An antibody Fv against an AsnC/Lrp ligand-binding domain protein

The surface that concerns us consisted of two helical stretches and a loop, rich in lysines with a few acidic residues among them. It belonged to our target, a transcription regulator AsnC/Lrp ligand binding domain-containing protein. All the structures and binding effects here came from computation, not measurement.

The target sequence: MVKSCILVNCKLLKTKKVVDLAKKQPGVKQVFPVHGRWDIAISTDDLDLKSIAEIGMTIYKAEGVEIVETLVGYPEG

The starting antibody Fv: VH: QVQLVQSGAEVKKPGASVKVSCKASGYTFTDYSMHWVRQAPGQGLEWVGWIRPYSGNTFYAQKFRGRVTMTRDTSISTAYMELSRLRSDDTAVYYCARDNERNGISSGGFDPWGRGTLVTVSS VL: QAVLTQPPSVSGAPGQRVTISCTGSSSNIGADTEVHWYQQLPGTAPKLLIYENNKRPSGVPDRFSGSKSGTSASLAITGLQAEDEADYYCQSFDLNNNVEVFGGGTQLTVL

Folding the sequences together gives this model.
């Protein structure tokens, strides 16, 4: 189980719909619209890699989503 | 036309299992989540869980975890719900319903619904 | 117990306006989640009536309308007709439990 952060670029008019979709995904902790390089930032609970990938793919398939980048946390030693 | 066709009514004894099917047509099966909802006689709607046909990923209401398994066969556009260790209070009509949210674009809510499958659990 | 609270029944005469309330909590309707409504005619499967709080699918007459405020939602039916006699359910998403939740249903009687 690892933490992750998922970063999303999407069309401006789709930001609210993508935020709402992300909030519904099991294991999503927080969802923020942001300014800068990215449009939306998502944090997850500790999840297995399959679950993290499923969240990212579900968001990637949404209309208006252009880029999804998943940052997987390092396991603690 | 978008259509969900469910398997026929089932009569089961307590302790048995039942597997209900839901065949989709008229749309791209893998683009939409499928939900299962049950309704005991004279009672309201109770959400059981969902499956994403693209990945096979599932999520179940707490009440059913450990007893329900949702699967699908994408080659025949069919979703399945299996409920095990049946008891008399599992008697209900079991509906499949498509989540109308396609890739976060379309309207939410469930549309369409199957006609329902009556499962009767009696000794 | 249903997570969303609806009155068990409402009634009205033809041509009248009725409303059906749907009360949730801060973890569902109050968390800015969307509310959907279903009509279930006797002996049939539910049918989507209102989605995303106040939108109507094609084929649903404009005498059906929805609204949401705070932790509650409301379905309004104007120009009540005999064929409106049915059970009505609200639905939302609960962010704490990550589940779909329904109201207990409201039986509408047209007098």
């Amino acid at each position: 189980m690892v933490k992750s952060c998922i970063l999303v670029n999407c069309k401006l008019l789709k930001t609210k719909k993508v935020v709402d979709l992300a909030k519904k995904q099991p294991g999503v902790k927080q969802v923020f619209p942001v300014h800068g390089r990215w449009d939306i930032a998502i944090s997850t609970d500790d999840l297995d890699l399959k679950s993290i990938a499923e969240i990212g793919m579900t968001i990637y398939k949404a209309e208006g989503v252009e880029i999804v980048e998943t940052l997987v946390g390092y396991p603690e030693g | 036309q978008v259509q969900l066709v469910q398997s026929g009514a089932e009569v089961k004894k307590p302790g048995a299992s039942v597997k209900v099917s839901c065949k989709a047509s008229g749309y791209t099966f893998t683009d939409y989540s499928m939900h299962w909802v049950r309704q005991a006689p004279g009672q309201g709607l109770e959400w059981v869980g969902w499956i994403r046909p693209y990945s096979g990923n599932t999520f179940y209401a707490q009440k059913f975890r450990g007893r329900v398994t949702m699967t699908r066969d994408t080659s025949i556009s069919t979703a399945y719900m299996e409920l095990s260790r049946l008891r008399s209070d599992d008697t209900a009509v079991y509906y499949c319903a498509r989540d109308n949210e396609r890739n976060g674009i379309s309207s939410g809510g469930f549309d369409p619904w199957g006609r329902g499958t009556l499962v009767t659990v009696s000794s | 117990q249903a997570v969303l609270t609806q009155p068990p029944s409402v009634s009205g005469a033809p041509g009248q306006r009725v409303t059906i309330s749907c009360t949730g909590s801060s973890s569902n309707i109050g968390a800015d989640t969307e509310v959907h409504w279903y009509q279930q005619l006797p002996g049939t499967a539910p049918k989507l009536l209102i989605y995303e709080n106040n939108k109507r699918p094609s084929g649903v007459p404009d005498r059906f309308s929805g609204s949401k405020s705070g932790t509650s939602a409301s379905l309004a039916i104007t120009g009540l007709q005999a064929e409106d006699e049915a059970d009505y359910y609200c639905q939302s998403f609960d962010l704490n439990n990550n589940v779909e939740v329904f109201g207990g249903g409201t039986q509408l009687t047209v007098l």

Residues are numbered sequentially along each chain, not by an antibody scheme. At the start, heavy-chain CDR-H2 met target Pro26 and Glu54, CDR-H3 lay against target Lys61 and Ala62, and the light chain faced the lysines of the first helix. Each variant was compared with its parent, the best design up to that point.

1. Heavy-chain Asn103Tyr + Gly104Pro + Ile105Leu was a predicted regression from the parent. In CDR-H3, Asn103 had shared a backbone hydrogen bond with target Ala62. Proline may have distorted that loop, but the variant could not be placed reliably, and the substitutions were not separated.

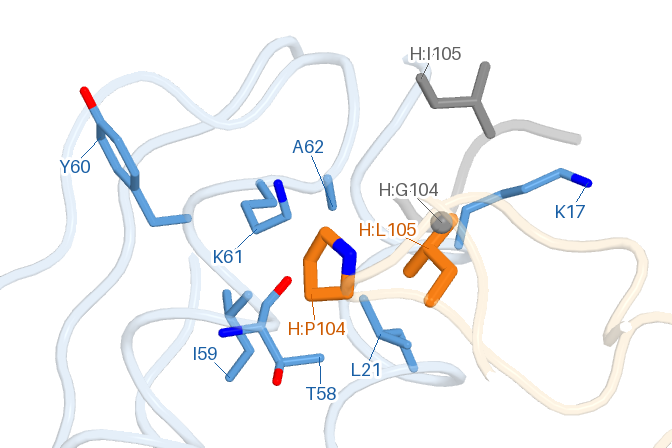
Heavy-chain Gly104Pro + Ile105Leu overlaid on the parent's pose near target Leu21, Lys61 and Ala62, with old side chains gray, new ones orange and target residues blue. Each close-up shows one of several predicted models, with close polar atoms joined by dashes; the text follows the consensus of the predictions, so the two can differ.

2. By the model's reckoning, heavy-chain Asn57Tyr was a far stronger binder than the parent. Asparagine at this CDR-H2 position had rested against target Glu54. Tyrosine kept that contact and also lay against target Ser51 and hydrogen-bonded to it, so a long aromatic side chain with a polar tip seemed to suit this helix. Elsewhere, light-chain Glu34 gained a salt bridge to target Lys24. This variant became the parent.

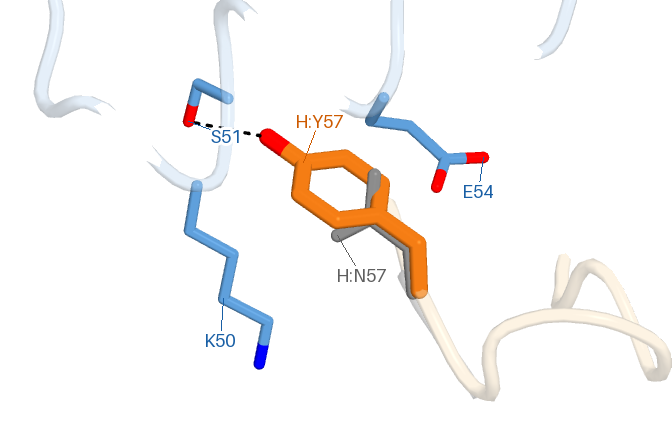
Heavy-chain Asn57Tyr beside target Lys50, Ser51 and Glu54.

3. So here's the deal with heavy-chain Tyr57Asp: it was predicted to bind far worse. Its pose was uncertain, but aspartate removed the ring and plausibly put a negative charge beside target Glu54.

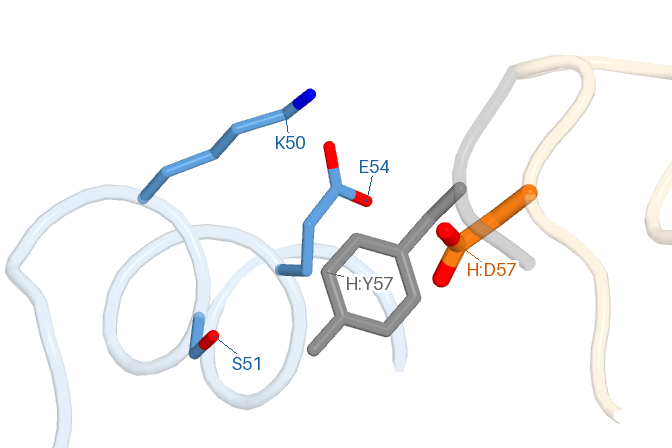
Heavy-chain Tyr57Asp beside target Lys50, Ser51 and Glu54.

4. Heavy-chain Asn103Asp + Gly104Ser + light-chain Asp32Glu was a large computed step backward. Heavy-chain Asn103 had leaned on target Lys61, and light-chain Asp32 had paired with target Lys16. With no dependable new structure, the cause stayed open.

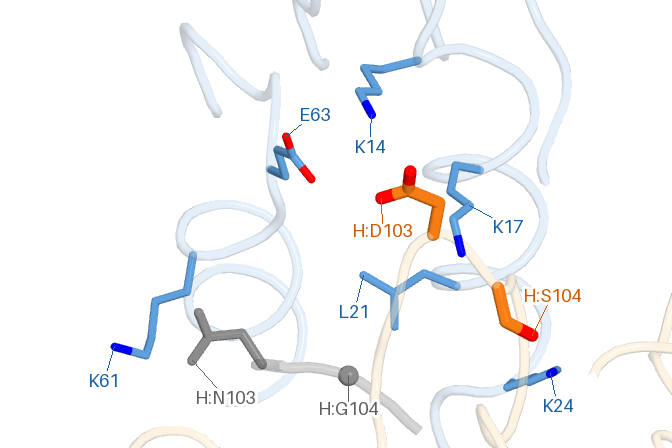
Heavy-chain Asn103Asp + Gly104Ser overlaid on the parent's pose near target Leu21, Lys61 and Glu63.

5. The model judged heavy-chain Tyr57Asn + Asn103Glu + light-chain Asn98Gly a much weaker binder. No clear pose emerged. Giving up the tyrosine probably hurt, though the variant also removed the CDR-L3 asparagine that had hydrogen-bonded to the backbone of target Lys24.

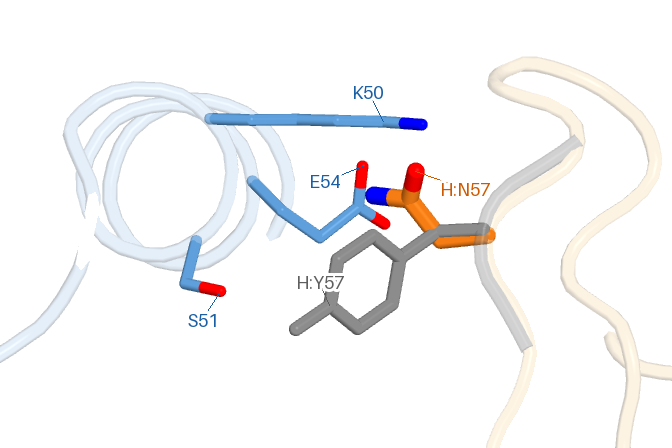
Heavy-chain Tyr57Asn overlaid on the parent's pose near target Ser51 and Glu54.

6. As for heavy-chain Arg52His + Tyr54Ser + Ser55Tyr, it was expected to bind far worse. In CDR-H2, Arg52 had hydrogen-bonded to target Gln25 and Thr58 and formed a salt bridge with target Glu54, which heavy-chain Ser55 also held. That polar network was probably disrupted, although the new arrangement was unresolved.

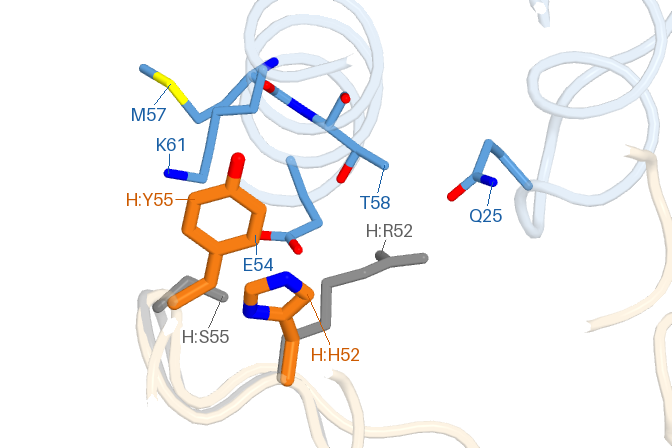
Heavy-chain Arg52His + Ser55Tyr overlaid on the parent's pose near target Gln25, Glu54 and Thr58.

7. Heavy-chain Ser107Gly + light-chain Phe93Ile + Asn98Lys was a large predicted improvement. In CDR-L3, Asn98 had bonded to the backbone of target Lys24. Lysine instead reached the backbone of target Lys23 and Val28 and lay along Lys24, Gln25 and Pro26, presumably offering its amine to exposed carbonyls. Light-chain Ile93 kept the contact with target Lys24, while heavy-chain Gly107 only grazed it. No substitution could be credited alone, and all three passed into the new parent.

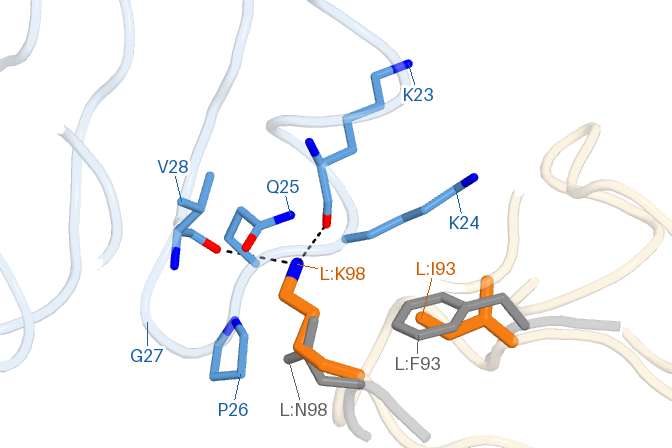
Light-chain Phe93Ile + Asn98Lys beside target Lys23 through Val28.

8. By the model's reckoning, heavy-chain Tyr57Arg + Gly107Leu + light-chain Ile93Gln was far weaker than the parent. It replaced the tyrosine on target Lys50, Ser51 and Glu54 and the isoleucine on target Lys24. Either loss could have mattered, but the pose was too uncertain to say.

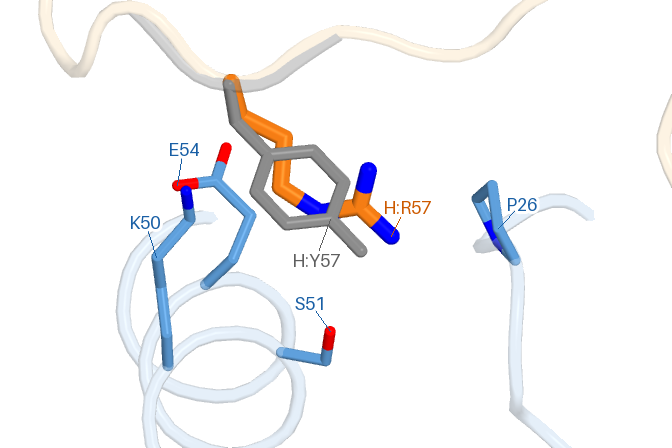
Heavy-chain Tyr57Arg overlaid on the parent's pose near target Lys50, Ser51 and Glu54.

9. Here's the deal with light-chain Glu34Ser: it was computed to bind worse. This CDR-L1 glutamate had sat near the like charge of target Asp20 while pairing with target Lys24. Serine made no lasting contact, suggesting that the salt bridge was worth more than the repulsion cost. Heavy-chain Arg52 also lost its hydrogen bond to target Thr58.

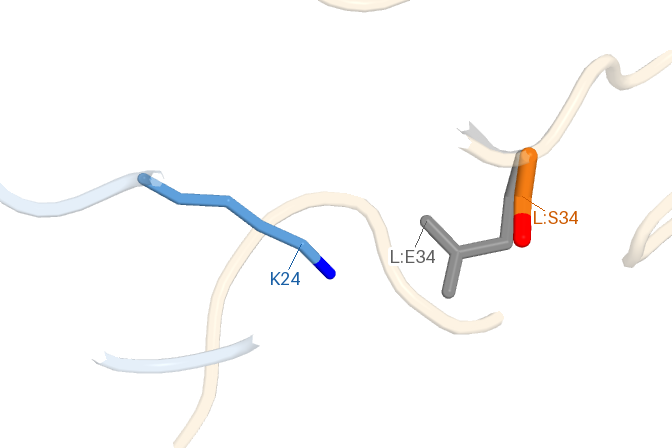
Light-chain Glu34Ser beside target Lys24.

10. Heavy-chain Tyr57Lys + Asn103Glu + light-chain Thr33Phe was a large predicted regression. The lysine retained only target Glu54 among the tyrosine's partners, and the glutamate scarcely reached target Lys61. The phenylalanine added packing against target Lys23 and Lys24, apparently too little to compensate.

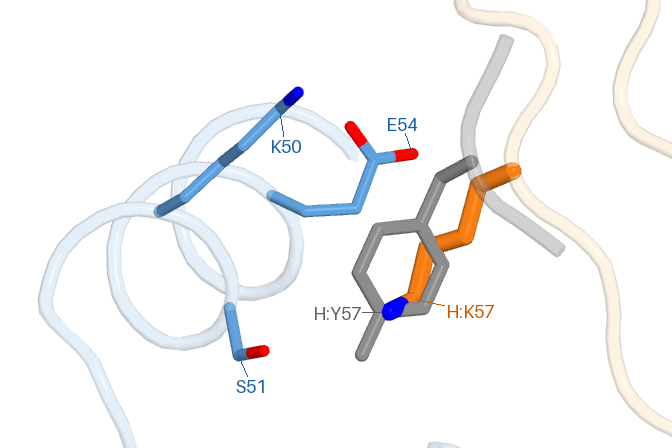
Heavy-chain Tyr57Lys beside target Lys50, Ser51 and Glu54.

11. In the model, heavy-chain Tyr57Ser + Phe59Val + Ile105Asp was a much weaker binder. Serine hydrogen-bonded to target Glu54 but lacked the ring's packing, and valine only brushed target Pro26, where phenylalanine had rested. Aspartate gained a salt bridge to target Lys14 while approaching the negative Glu63. The new polar contacts seemed a poor trade for the aromatic ones.

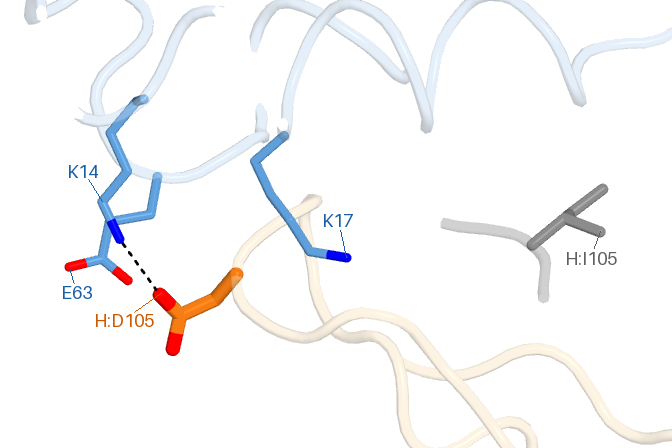
Heavy-chain Ile105Asp near target Lys14, Lys17 and Glu63, with the parent overlaid on the variant's pose.

12. Now take light-chain Asp32Trp: it was predicted to bind far worse. This CDR-L1 aspartate had only skimmed target Lys16 in the parent, so its contacts did not explain the drop. Bulk or lost charge might have mattered, but no trustworthy pose was found.

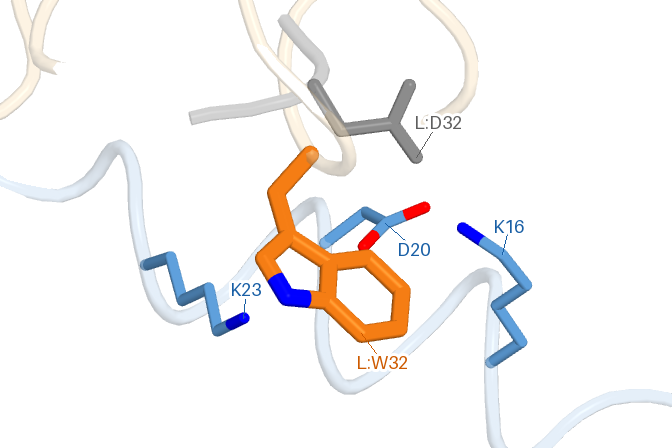
Light-chain Asp32Trp overlaid on the parent's pose near target Lys16, Asp20 and Lys23.

13. Heavy-chain Arg52Gly + Ile105Ser + Gly107Phe brought a large computed decline. Glycine erased the arginine's polar network, and heavy-chain Tyr57 lost its hydrogen bond to target Ser51. The serine bonded to target Gln25 and the phenylalanine settled against target Lys24, evidently without making up the difference.

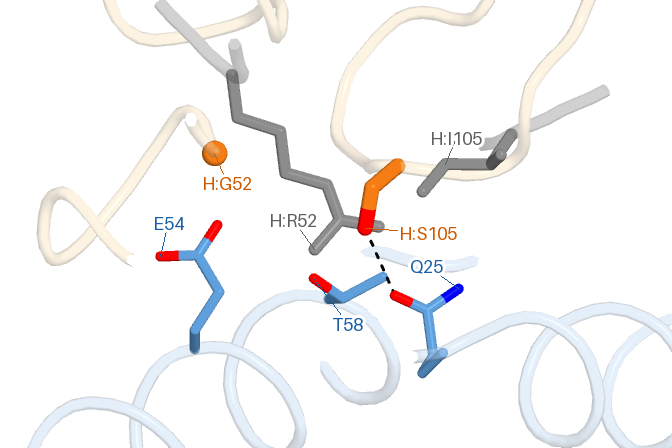
Heavy-chain Arg52Gly + Ile105Ser beside target Gln25, Glu54 and Thr58.

14. The model reckoned heavy-chain Arg52Thr + Tyr54Glu + Glu101Met far weaker than the parent. Its placement was unclear. It removed the arginine and the tyrosine that had covered target Met57 and Lys61, and the more negative CDR-H2 may have repelled target Glu54.

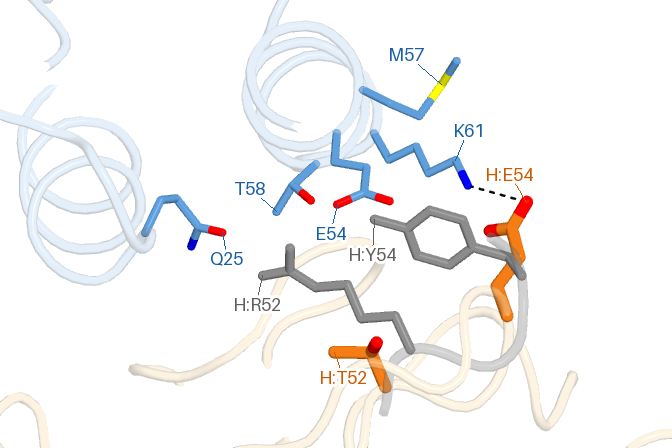
Heavy-chain Arg52Thr + Tyr54Glu beside target Glu54, Met57, Thr58 and Lys61.

15. With heavy-chain Tyr57Arg + light-chain Glu34Asp + Ile93Phe, predicted binding was far worse. Arginine formed a salt bridge with target Glu54 but gave up Lys50 and Ser51. Aspartate, perhaps too short, lost the bridge to target Lys24, while phenylalanine lay against that lysine as isoleucine had.

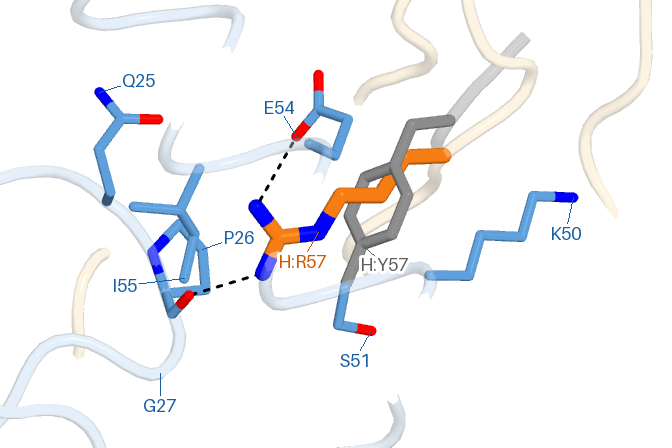
Heavy-chain Tyr57Arg beside target Lys50, Ser51 and Glu54.

16. Heavy-chain Arg52Lys + Tyr57His + light-chain Lys98Leu was a large modelled regression. It altered side chains that had hydrogen-bonded to the target's second helix and loop, and leucine's cannot form such bonds. Without a reliable pose, their separate effects remained unknown.

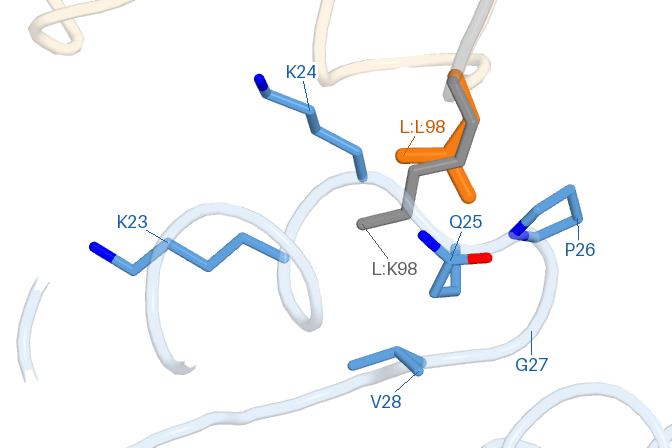
Light-chain Lys98Leu overlaid on the parent's pose near target Lys23 through Val28.

The best design overall was variant 7, carrying heavy-chain Asn57Tyr + Ser107Gly + light-chain Phe93Ile + Asn98Lys. It was predicted to bind far better than the start, with a confidently modelled interface.

Its sequence: VH: QVQLVQSGAEVKKPGASVKVSCKASGYTFTDYSMHWVRQAPGQGLEWVGWIRPYSGYTFYAQKFRGRVTMTRDTSISTAYMELSRLRSDDTAVYYCARDNERNGISGGGFDPWGRGTLVTVSS VL: QAVLTQPPSVSGAPGQRVTISCTGSSSNIGADTEVHWYQQLPGTAPKLLIYENNKRPSGVPDRFSGSKSGTSASLAITGLQAEDEADYYCQSIDLNNKVEVFGGGTQLTVL

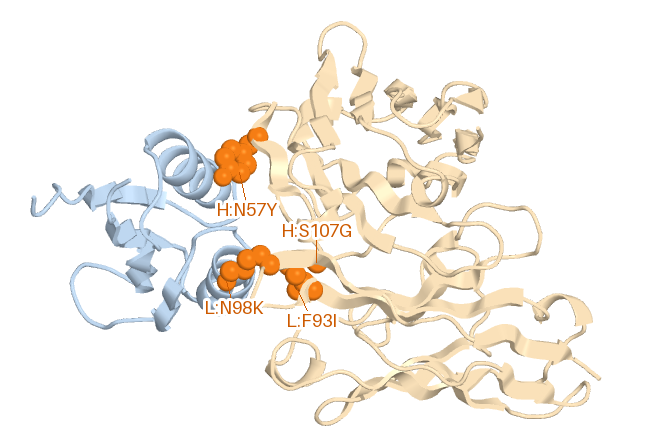
The final complex, with the target pale blue, the binder pale orange and side chains that differ from the start as orange spheres.

So what did this target want? On the heavy chain, the predictions favored tyrosine at 57 against target Lys50, Ser51 and Glu54, the preference best supported by single substitutions. They also favored keeping heavy-chain Arg52 and Ser55 for polar bonds to target Glu54, and aromatic rings at heavy-chain 50, 54 and 59 over target Pro26, Met57 and Lys61, though that evidence came from contacts or combined changes.

On the light chain, they favored glutamate at 34 to reach target Lys24 and, together with heavy-chain Gly107, isoleucine at 93 against that lysine and lysine at 98 along the target loop. They disfavored tryptophan at light-chain 32, aspartate at heavy-chain 57, and combinations that traded the CDR-H2 arginine or aromatic rings for new contacts elsewhere.